# Reshaping a nanobody's interface with a DNA-packaging protein

The starting design is a 114-residue nanobody set against a largely helical patch of a DNA-packaging protein. Its CDR2 lies along the target helix bearing Val24, Tyr25, Asp27, Glu28 and Gln31. CDR1 meets the target's Leu21, Tyr25 and Gly63, CDR3 reaches the loop holding Tyr17 and Met18, and a framework tyrosine hydrogen-bonds to Asp20.

Target sequence: MDFLAKVKTALGITSDYMDDLLSVYIDEVKQYMLGAGVDPMVVESEKSTGCIIRGVADLWNYGKGDATLSPYFRERVVQLCREDA

Starting nanobody: QVQLVESGGGLVQAGGSLRLSCAASGSTSSILARGWYRQAPGKQRELVAAITSSGYTYYADSVKGRFTLSRDNAKNTVYLQMNSLKPEDTAVYYCNVTDDEDYWGQGTQVTVSS

Structure prediction before any mutation:
């Protein structure tokens, strides 16, 4: 599933020149979710949209060298781990 | 204001290796990502690898398993180790830093002969 457009809409980003960086952040969030035990098919499903948006927002807002994924994001990942594909 | 200096390009035979370096100077405390782009003649510039402020590394599918991006924060430098080089890797490689704006190096030529 292509999350880029949904992330841009949620963050209010209208330009295209940040698309590469946003795609890198989406990839980072997906890899965290996979490492935490979320099913790969769930990661790519619409069930993950809100979690991916939150994770990217966390990374986007903490770009000043203290980029951490929030407790709220981590709780959403735990919930998704209960989902089966 | 960020200034970027690339080095390490050159001519290499297919299957060979090169290591690119990019030293950054100036105000770097707000950097979102650092990475490498490349541009072959007649093609668009493409993202090759990036490292985010959290330390996450991203690689384009075409280079996964062959290229390794690393950083040395004490020297404010990122490195791109390029192994198992192919003729299609031939391009000008540009160091990039992204914060509120994109900053680019002058480019370093990598040529992979068959």

All structures and outcomes here come from computation, and none is measured. Numbering is sequential along each chain. Mutations are always in the nanobody, and each mutant is compared with the working design, the best so far.

## 1. S54D and Y56H

In CDR2, Ser54 hydrogen-bonds to the target's Glu28, while Tyr56 rests on Val24, Asp27, Glu28 and Gln31 and hydrogen-bonds to Asp27. What do S54D and Y56H do?

The pair is predicted to be very harmful, leaving no reliable pose. Aspartate may repel Glu28, and histidine covers less of the helix.

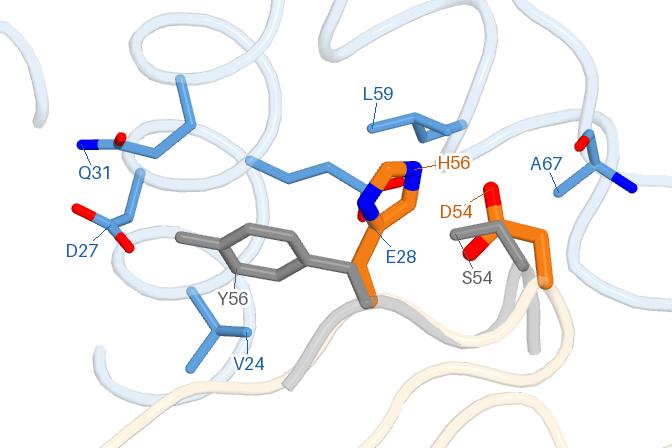
S54D and Y56H on the earlier pose near Asp27 and Glu28, with old side chains gray, new ones orange and target residues blue. Throughout, dashed lines are the polar contacts of just the one model drawn; the text follows the consensus of the predictions, so the two can differ.

## 2. L32V and T52Y

CDR1's Leu32 contacts the target's Leu21 and Gly63, its backbone bonding to Tyr25. CDR2's Thr52 touches Tyr25 and hydrogen-bonds to Glu28. How do L32V and T52Y fare?

The mutant scores far below the working design, and its placement is uncertain. Valine may fall short, or tyrosine may crowd the helix.

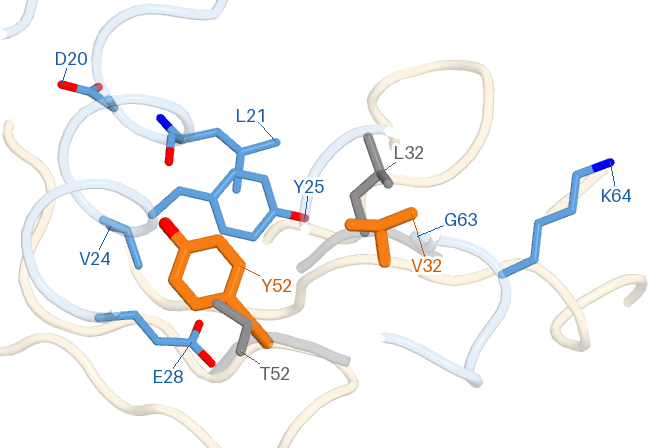
L32V and T52Y overlaid on the earlier pose beside Leu21, Tyr25 and Glu28.

## 3. Y56K and D99I

Tyr56 faces the target's Asp27 and Glu28, and CDR3's Asp99 grazes Met18. What follows from Y56K with D99I?

The predicted harm is large, with no convincing complex. Lysine complements the acids but lacks a ring's flat surface, though isoleucine could also be responsible.

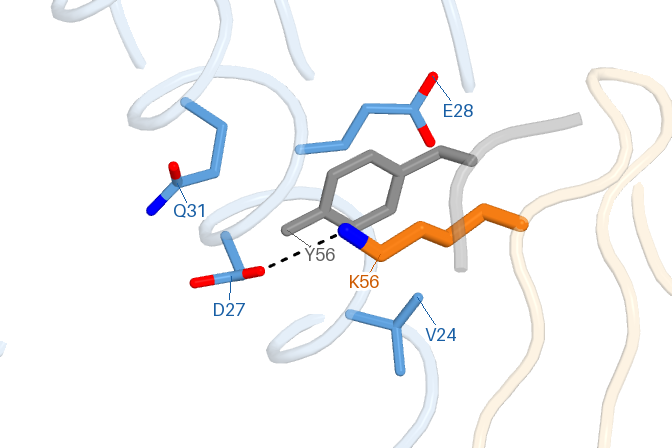
Y56K beside Val24, Asp27, Glu28 and Gln31.

## 4. I31M and D102S

CDR1's Ile31 makes no lasting contact, and CDR3's Asp102 brushes the target's Tyr17. Do I31M and D102S matter?

They are predicted to be harmless, without a gain. Met31 stays uninvolved, while Ser102 settles against Tyr17 and the nanobody's Ala33 against Leu21. The starting design stays.

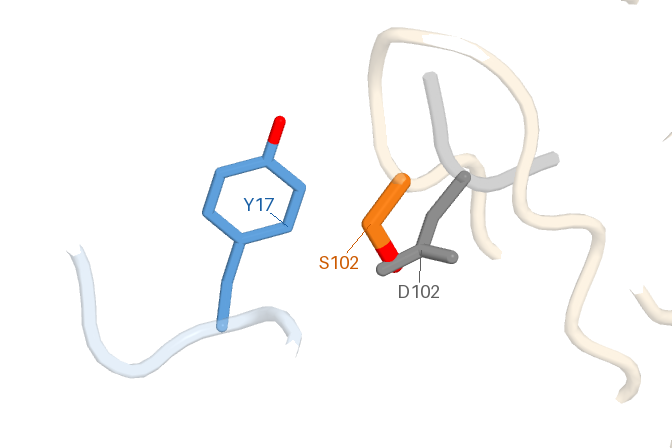
D102S next to Tyr17.

## 5. A33V and Y56L

CDR1's Ala33 lightly touches the target's Leu21, and Tyr56 covers the helix around Asp27. What happens with A33V and Y56L?

This mutant scores far below the working design and finds no dependable pose. Leucine cannot hydrogen-bond to Asp27, and valine may need more room than alanine leaves.

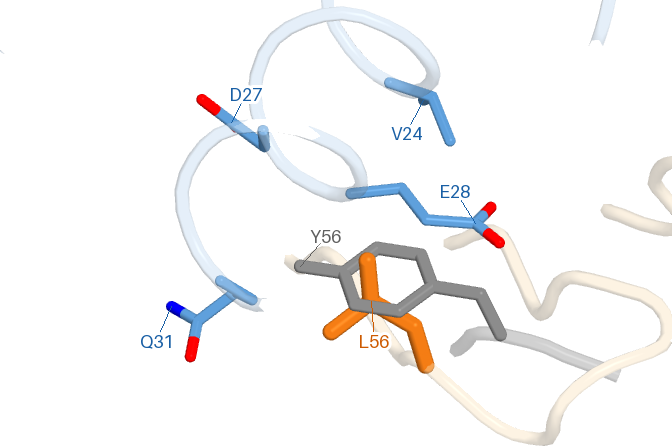
Y56L facing Val24, Asp27, Glu28 and Gln31.

## 6. L32M

Leu32 lies against the target's Leu21 and Gly63. What does L32M do alone?

It is predicted to be helpful and enters the working design. Met32 keeps Leu21 and reaches the target's Trp60 and Lys64, although the Gly63 contact and the backbone bond to Tyr25 drop away. A longer, unbranched chain probably fits this hydrophobic patch better.

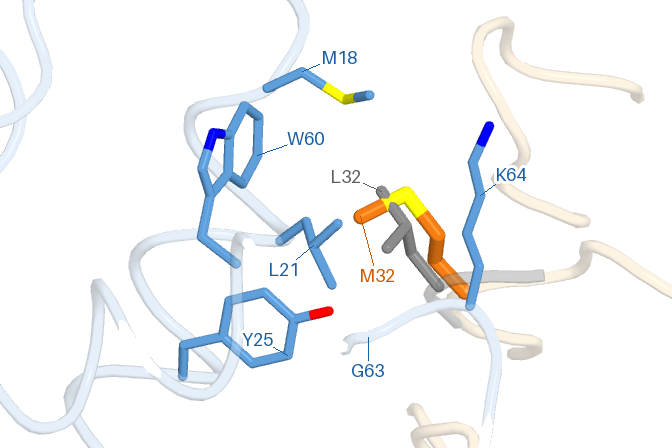
L32M among Leu21, Tyr25, Trp60 and Lys64.

## 7. S53T and Y56F

CDR2's Ser53 hydrogen-bonds to the backbone of the target's Gly63, and Tyr56 to Asp27. How do S53T and Y56F compare?

Together they score below the working design. Phe56 preserves the packing but has no hydroxyl for Asp27, and Thr53 merely skims Gly65. Met32 regains its backbone bond to Tyr25, while the nanobody's Thr98 leaves Met18. Either lost hydrogen bond could contribute.

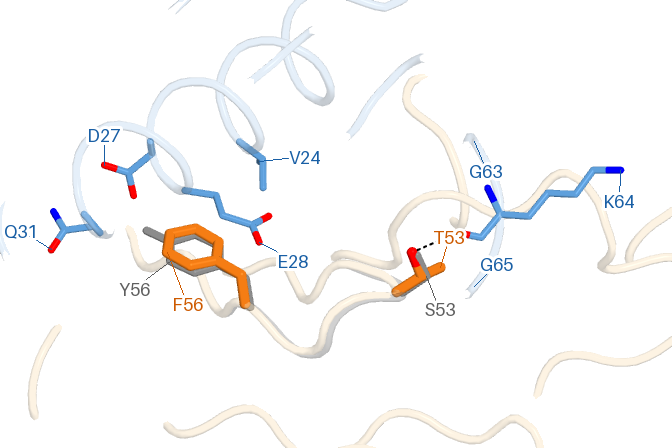
S53T and Y56F near Asp27, Glu28, Gly63 and Gly65.

## 8. Y56K and Y58N

Tyr56 and its CDR2 neighbor Tyr58 both lean on the target's Val24 and Asp27. What comes of Y56K with Y58N?

The combination is predicted to be severely harmful, and no clear binding mode emerges. Removing both rings plausibly strips away much of the surface covering this helix.

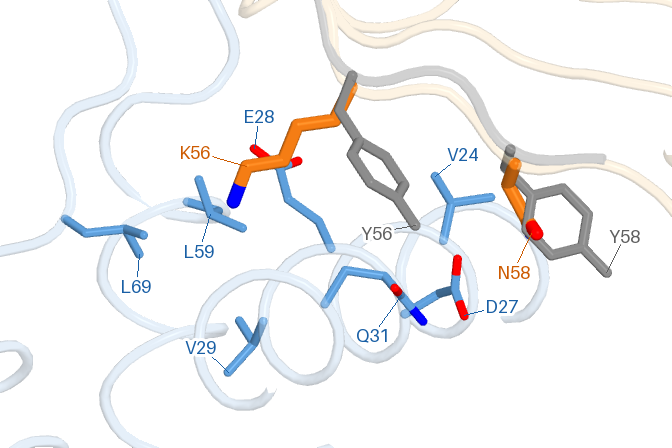
Y56K and Y58N placed on the earlier pose by Val24, Asp27 and Glu28.

## 9. Y56I and D102Q

Tyr56 spans the target's helix from Val24 to Gln31, whereas Asp102 hardly reaches Tyr17. Where do Y56I and D102Q lead?

They score far below the working design, without a trustworthy pose. Isoleucine offers neither ring nor hydroxyl, making it the likelier cause.

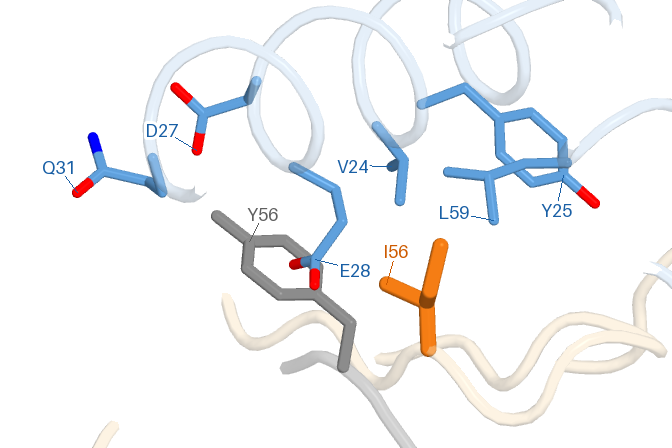
Y56I near Val24, Asp27, Glu28 and Gln31.

## 10. M32T and Y56N

Met32 contacts the target's Leu21, Trp60 and Lys64, and Tyr56 bonds to Asp27. What is the effect of M32T and Y56N?

The prediction is strongly harmful, and the docking is unresolved. Both replacements are small and polar, so both sites probably lose packing.

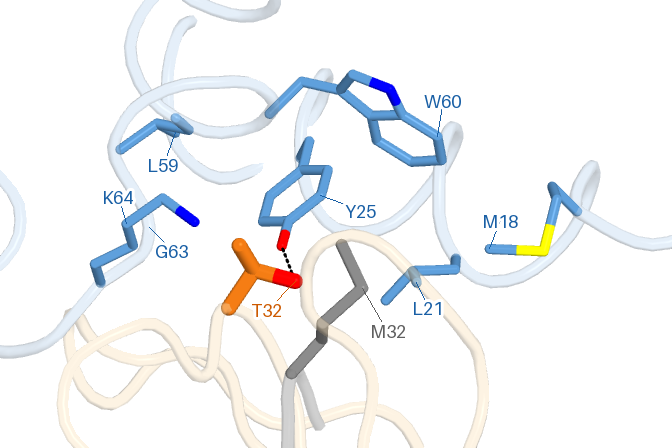
M32T near Leu21, Trp60 and Lys64.

## 11. S29D and S53N

CDR1's Ser29 just reaches the target's Lys64, and Ser53 bonds to Gly63's backbone. What about S29D and S53N?

The mutant scores level with the working design and is set aside. Asn53 preserves the hydrogen bond, and Asp29 forms no lasting contact, despite the nearby lysine.

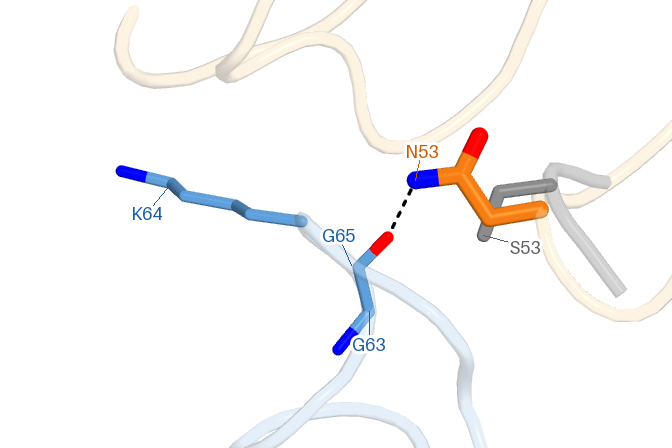
S53N beside Gly63, Lys64 and Gly65.

## 12. S53H and S54T

Ser53 bonds to the backbone of the target's Gly63, and Ser54 to Glu28. How does the interface take S53H and S54T?

The pair is predicted to be helpful, and both are kept. His53 nestles against the target's Tyr25, Leu59 and Ala67, hydrogen-bonding to Tyr25 and Ala67's backbone. Thr54 retains Glu28. Met32's backbone bonds to Tyr25 again, while Tyr58 slips off Asp27. A polar ring seems suited to this partly hydrophobic site, though neither mutation is tested alone.

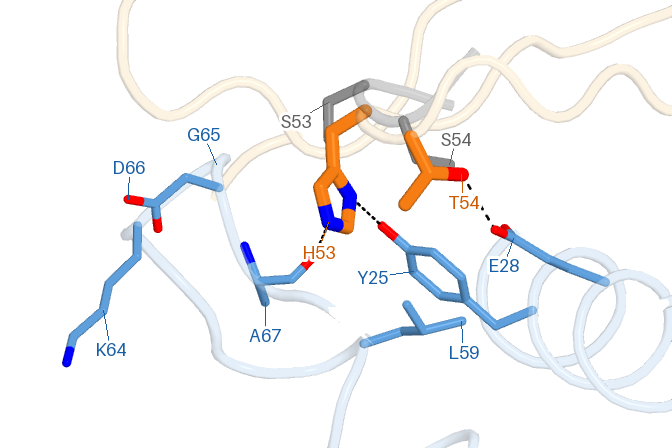
S53H and S54T with Tyr25, Glu28, Leu59 and Ala67.

## 13. E101D

CDR3's Glu101 has no consistent partner on the target. Does E101D make a difference?

It is predicted to be neutral and is not retained. Asp101 keeps the charge and only grazes the target's Met18.

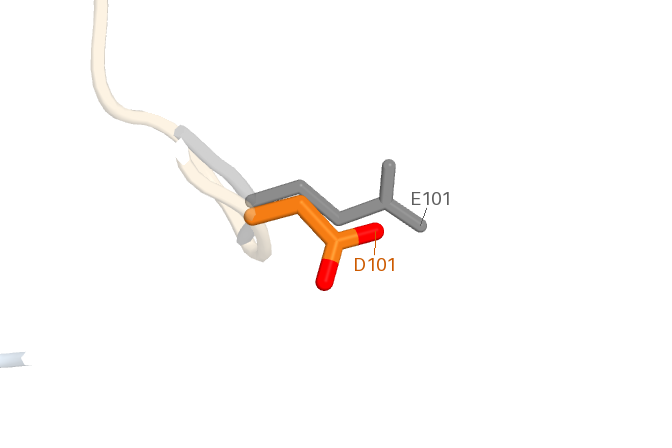
E101D, with no target residue close enough to draw.

## 14. M32K and D100S

Met32 now contacts the target's Leu21, Tyr25, Trp60 and Tyr62, and CDR3's Asp100 brushes Tyr17, Met18 and Tyr62. How do M32K and D100S perform?

They are predicted to be harmless but no better, so neither is adopted. Lys32 packs against Leu21 and Trp60 and bonds to Trp60's backbone, while Ser100's backbone bonds to Tyr17. Lysine's long stem may stand in for methionine.

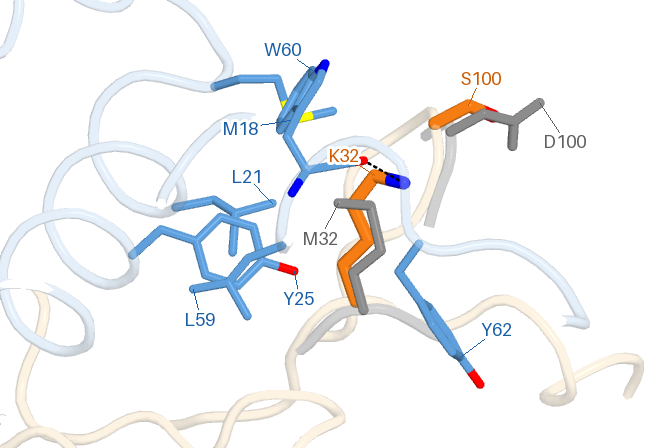
M32K and D100S near Met18, Leu21, Trp60 and Tyr62.

## 15. T52I and Y58S

Thr52 touches the target's Tyr25 and bonds to Glu28, and Tyr58 rests on Val24. What do T52I and Y58S bring?

The mutant scores far below the working design. Ile52 touches Tyr25 and Glu28 without a hydrogen bond, and Ser58 still meets Val24. The nanobody's Leu47 and Thr54 gain packing, but Tyr37 and Tyr56 lose their bonds to the target's Asp20 and Asp27. Leaving these acids without their partners is probably costly.

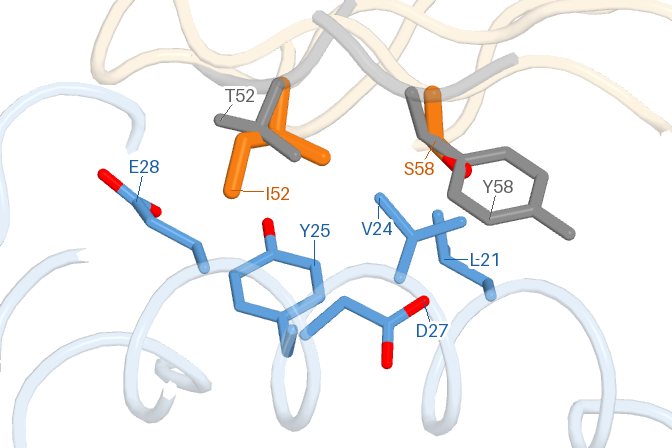
T52I and Y58S along Val24, Tyr25 and Glu28.

## 16. A33P and Y56W

Ala33 now packs against the target's Leu21, and Tyr56 against Asp27, Glu28 and Gln31. What results from A33P and Y56W?

They are predicted to be very harmful. Trp56 keeps Glu28 and Gln31 but loses Asp27, and Pro33 disengages. Met32 loses Trp60 and its bond to Tyr25, although Leu47 gains Asp20. Proline may distort CDR1, and tryptophan lacks tyrosine's hydroxyl.

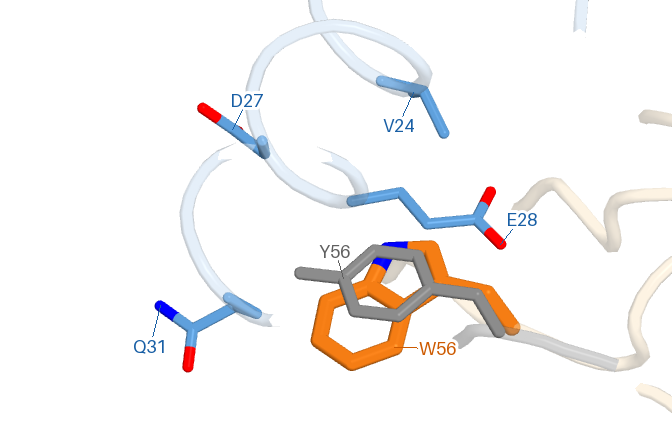
Y56W beside Asp27, Glu28 and Gln31.

## 17. T52Y and Y58F

Thr52 sits by the target's Tyr25 and Glu28, and Tyr58 by Val24. How do T52Y and Y58F turn out?

The pair scores far below the working design, with no credible pose. Tyrosine at 52 is common to this mutant and the second, suggesting that space there is tight.

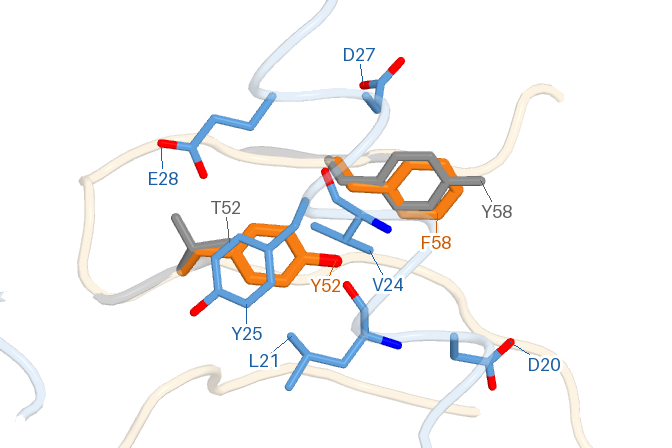
T52Y and Y58F superimposed on the earlier pose near Val24, Tyr25 and Glu28.

## 18. S30G

CDR1's Ser30 has no stable hold on the target. What does S30G change?

The score is about the same, and serine stays. Gly30 only skims the target's Gly63 and Lys64, consistent with a peripheral position.

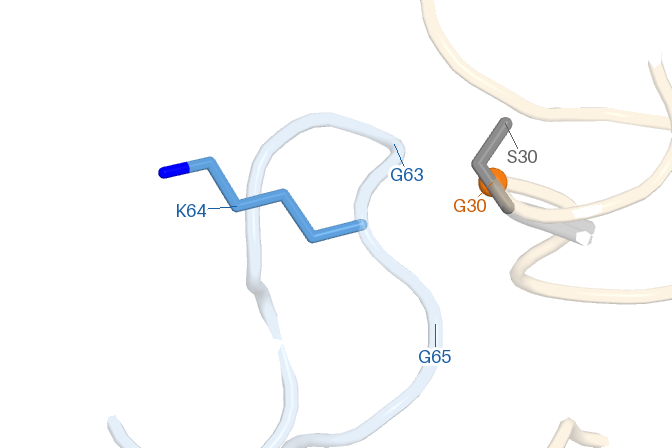
S30G near Gly63, Lys64 and Gly65.

## 19. T98V and D102Q

CDR3's Thr98 lies against the target's Met18 and Leu21, while Asp102 brushes Tyr17. What do T98V and D102Q do?

The mutant scores above the working design and replaces it. Val98 keeps both contacts, with a methyl replacing the hydroxyl. Gln102 packs against Tyr17 and Met18 and hydrogen-bonds with Tyr17 through each residue's backbone. Greater hydrophobicity at 98 and longer reach at 102 may both contribute. D102Q's presence here also points to Y56I as the trouble in mutant 9.

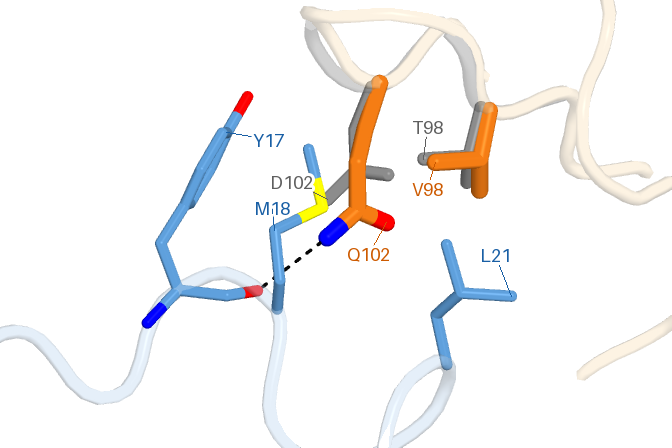
T98V and D102Q against Tyr17, Met18 and Leu21.

## What this target wants

The best design carries L32M, S53H, S54T, T98V and D102Q. It scores far above the start, with a confidently predicted interface.

Final nanobody: QVQLVESGGGLVQAGGSLRLSCAASGSTSSIMARGWYRQAPGKQRELVAAITHTGYTYYADSVKGRFTLSRDNAKNTVYLQMNSLKPEDTAVYYCNVVDDEQYWGQGTQVTVSS

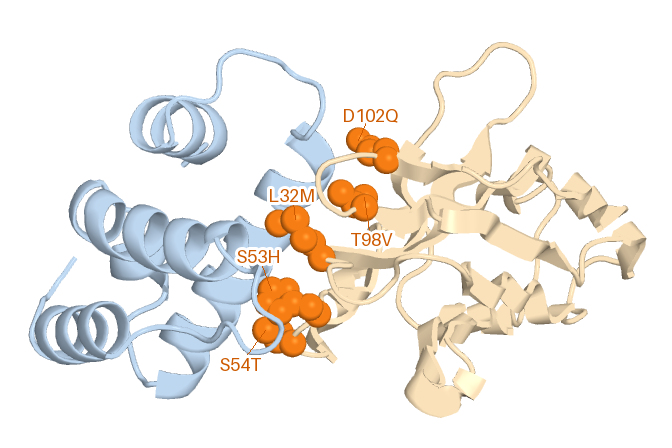
The final complex, with the target pale blue, the nanobody pale orange and mutated side chains as orange spheres.

The predictions favor hydroxyls facing the target's acids: the nanobody's Tyr37 at Asp20, Thr52 and Thr54 at Glu28, and Tyr56 at Asp27. Every mutant replacing Tyr56 scores lower, phenylalanine least severely, although each carries a second mutation.

They also favor a long, flexible side chain at 32 against the target's Leu21 and Trp60, and a polar ring at 53 by Tyr25 and Leu59. Tyr58 covers the target's Val24, while a small hydrophobic residue at 98 and glutamine at 102 suit the region around Tyr17 and Met18.

On the evidence of paired mutations, the predictions argue against losing Tyr56 or Tyr58, enlarging Thr52 or Ala33, shortening residue 32, and placing an acid at 54. The substitutions tried at 29, 30, 31, 100 and 101 appear to matter little.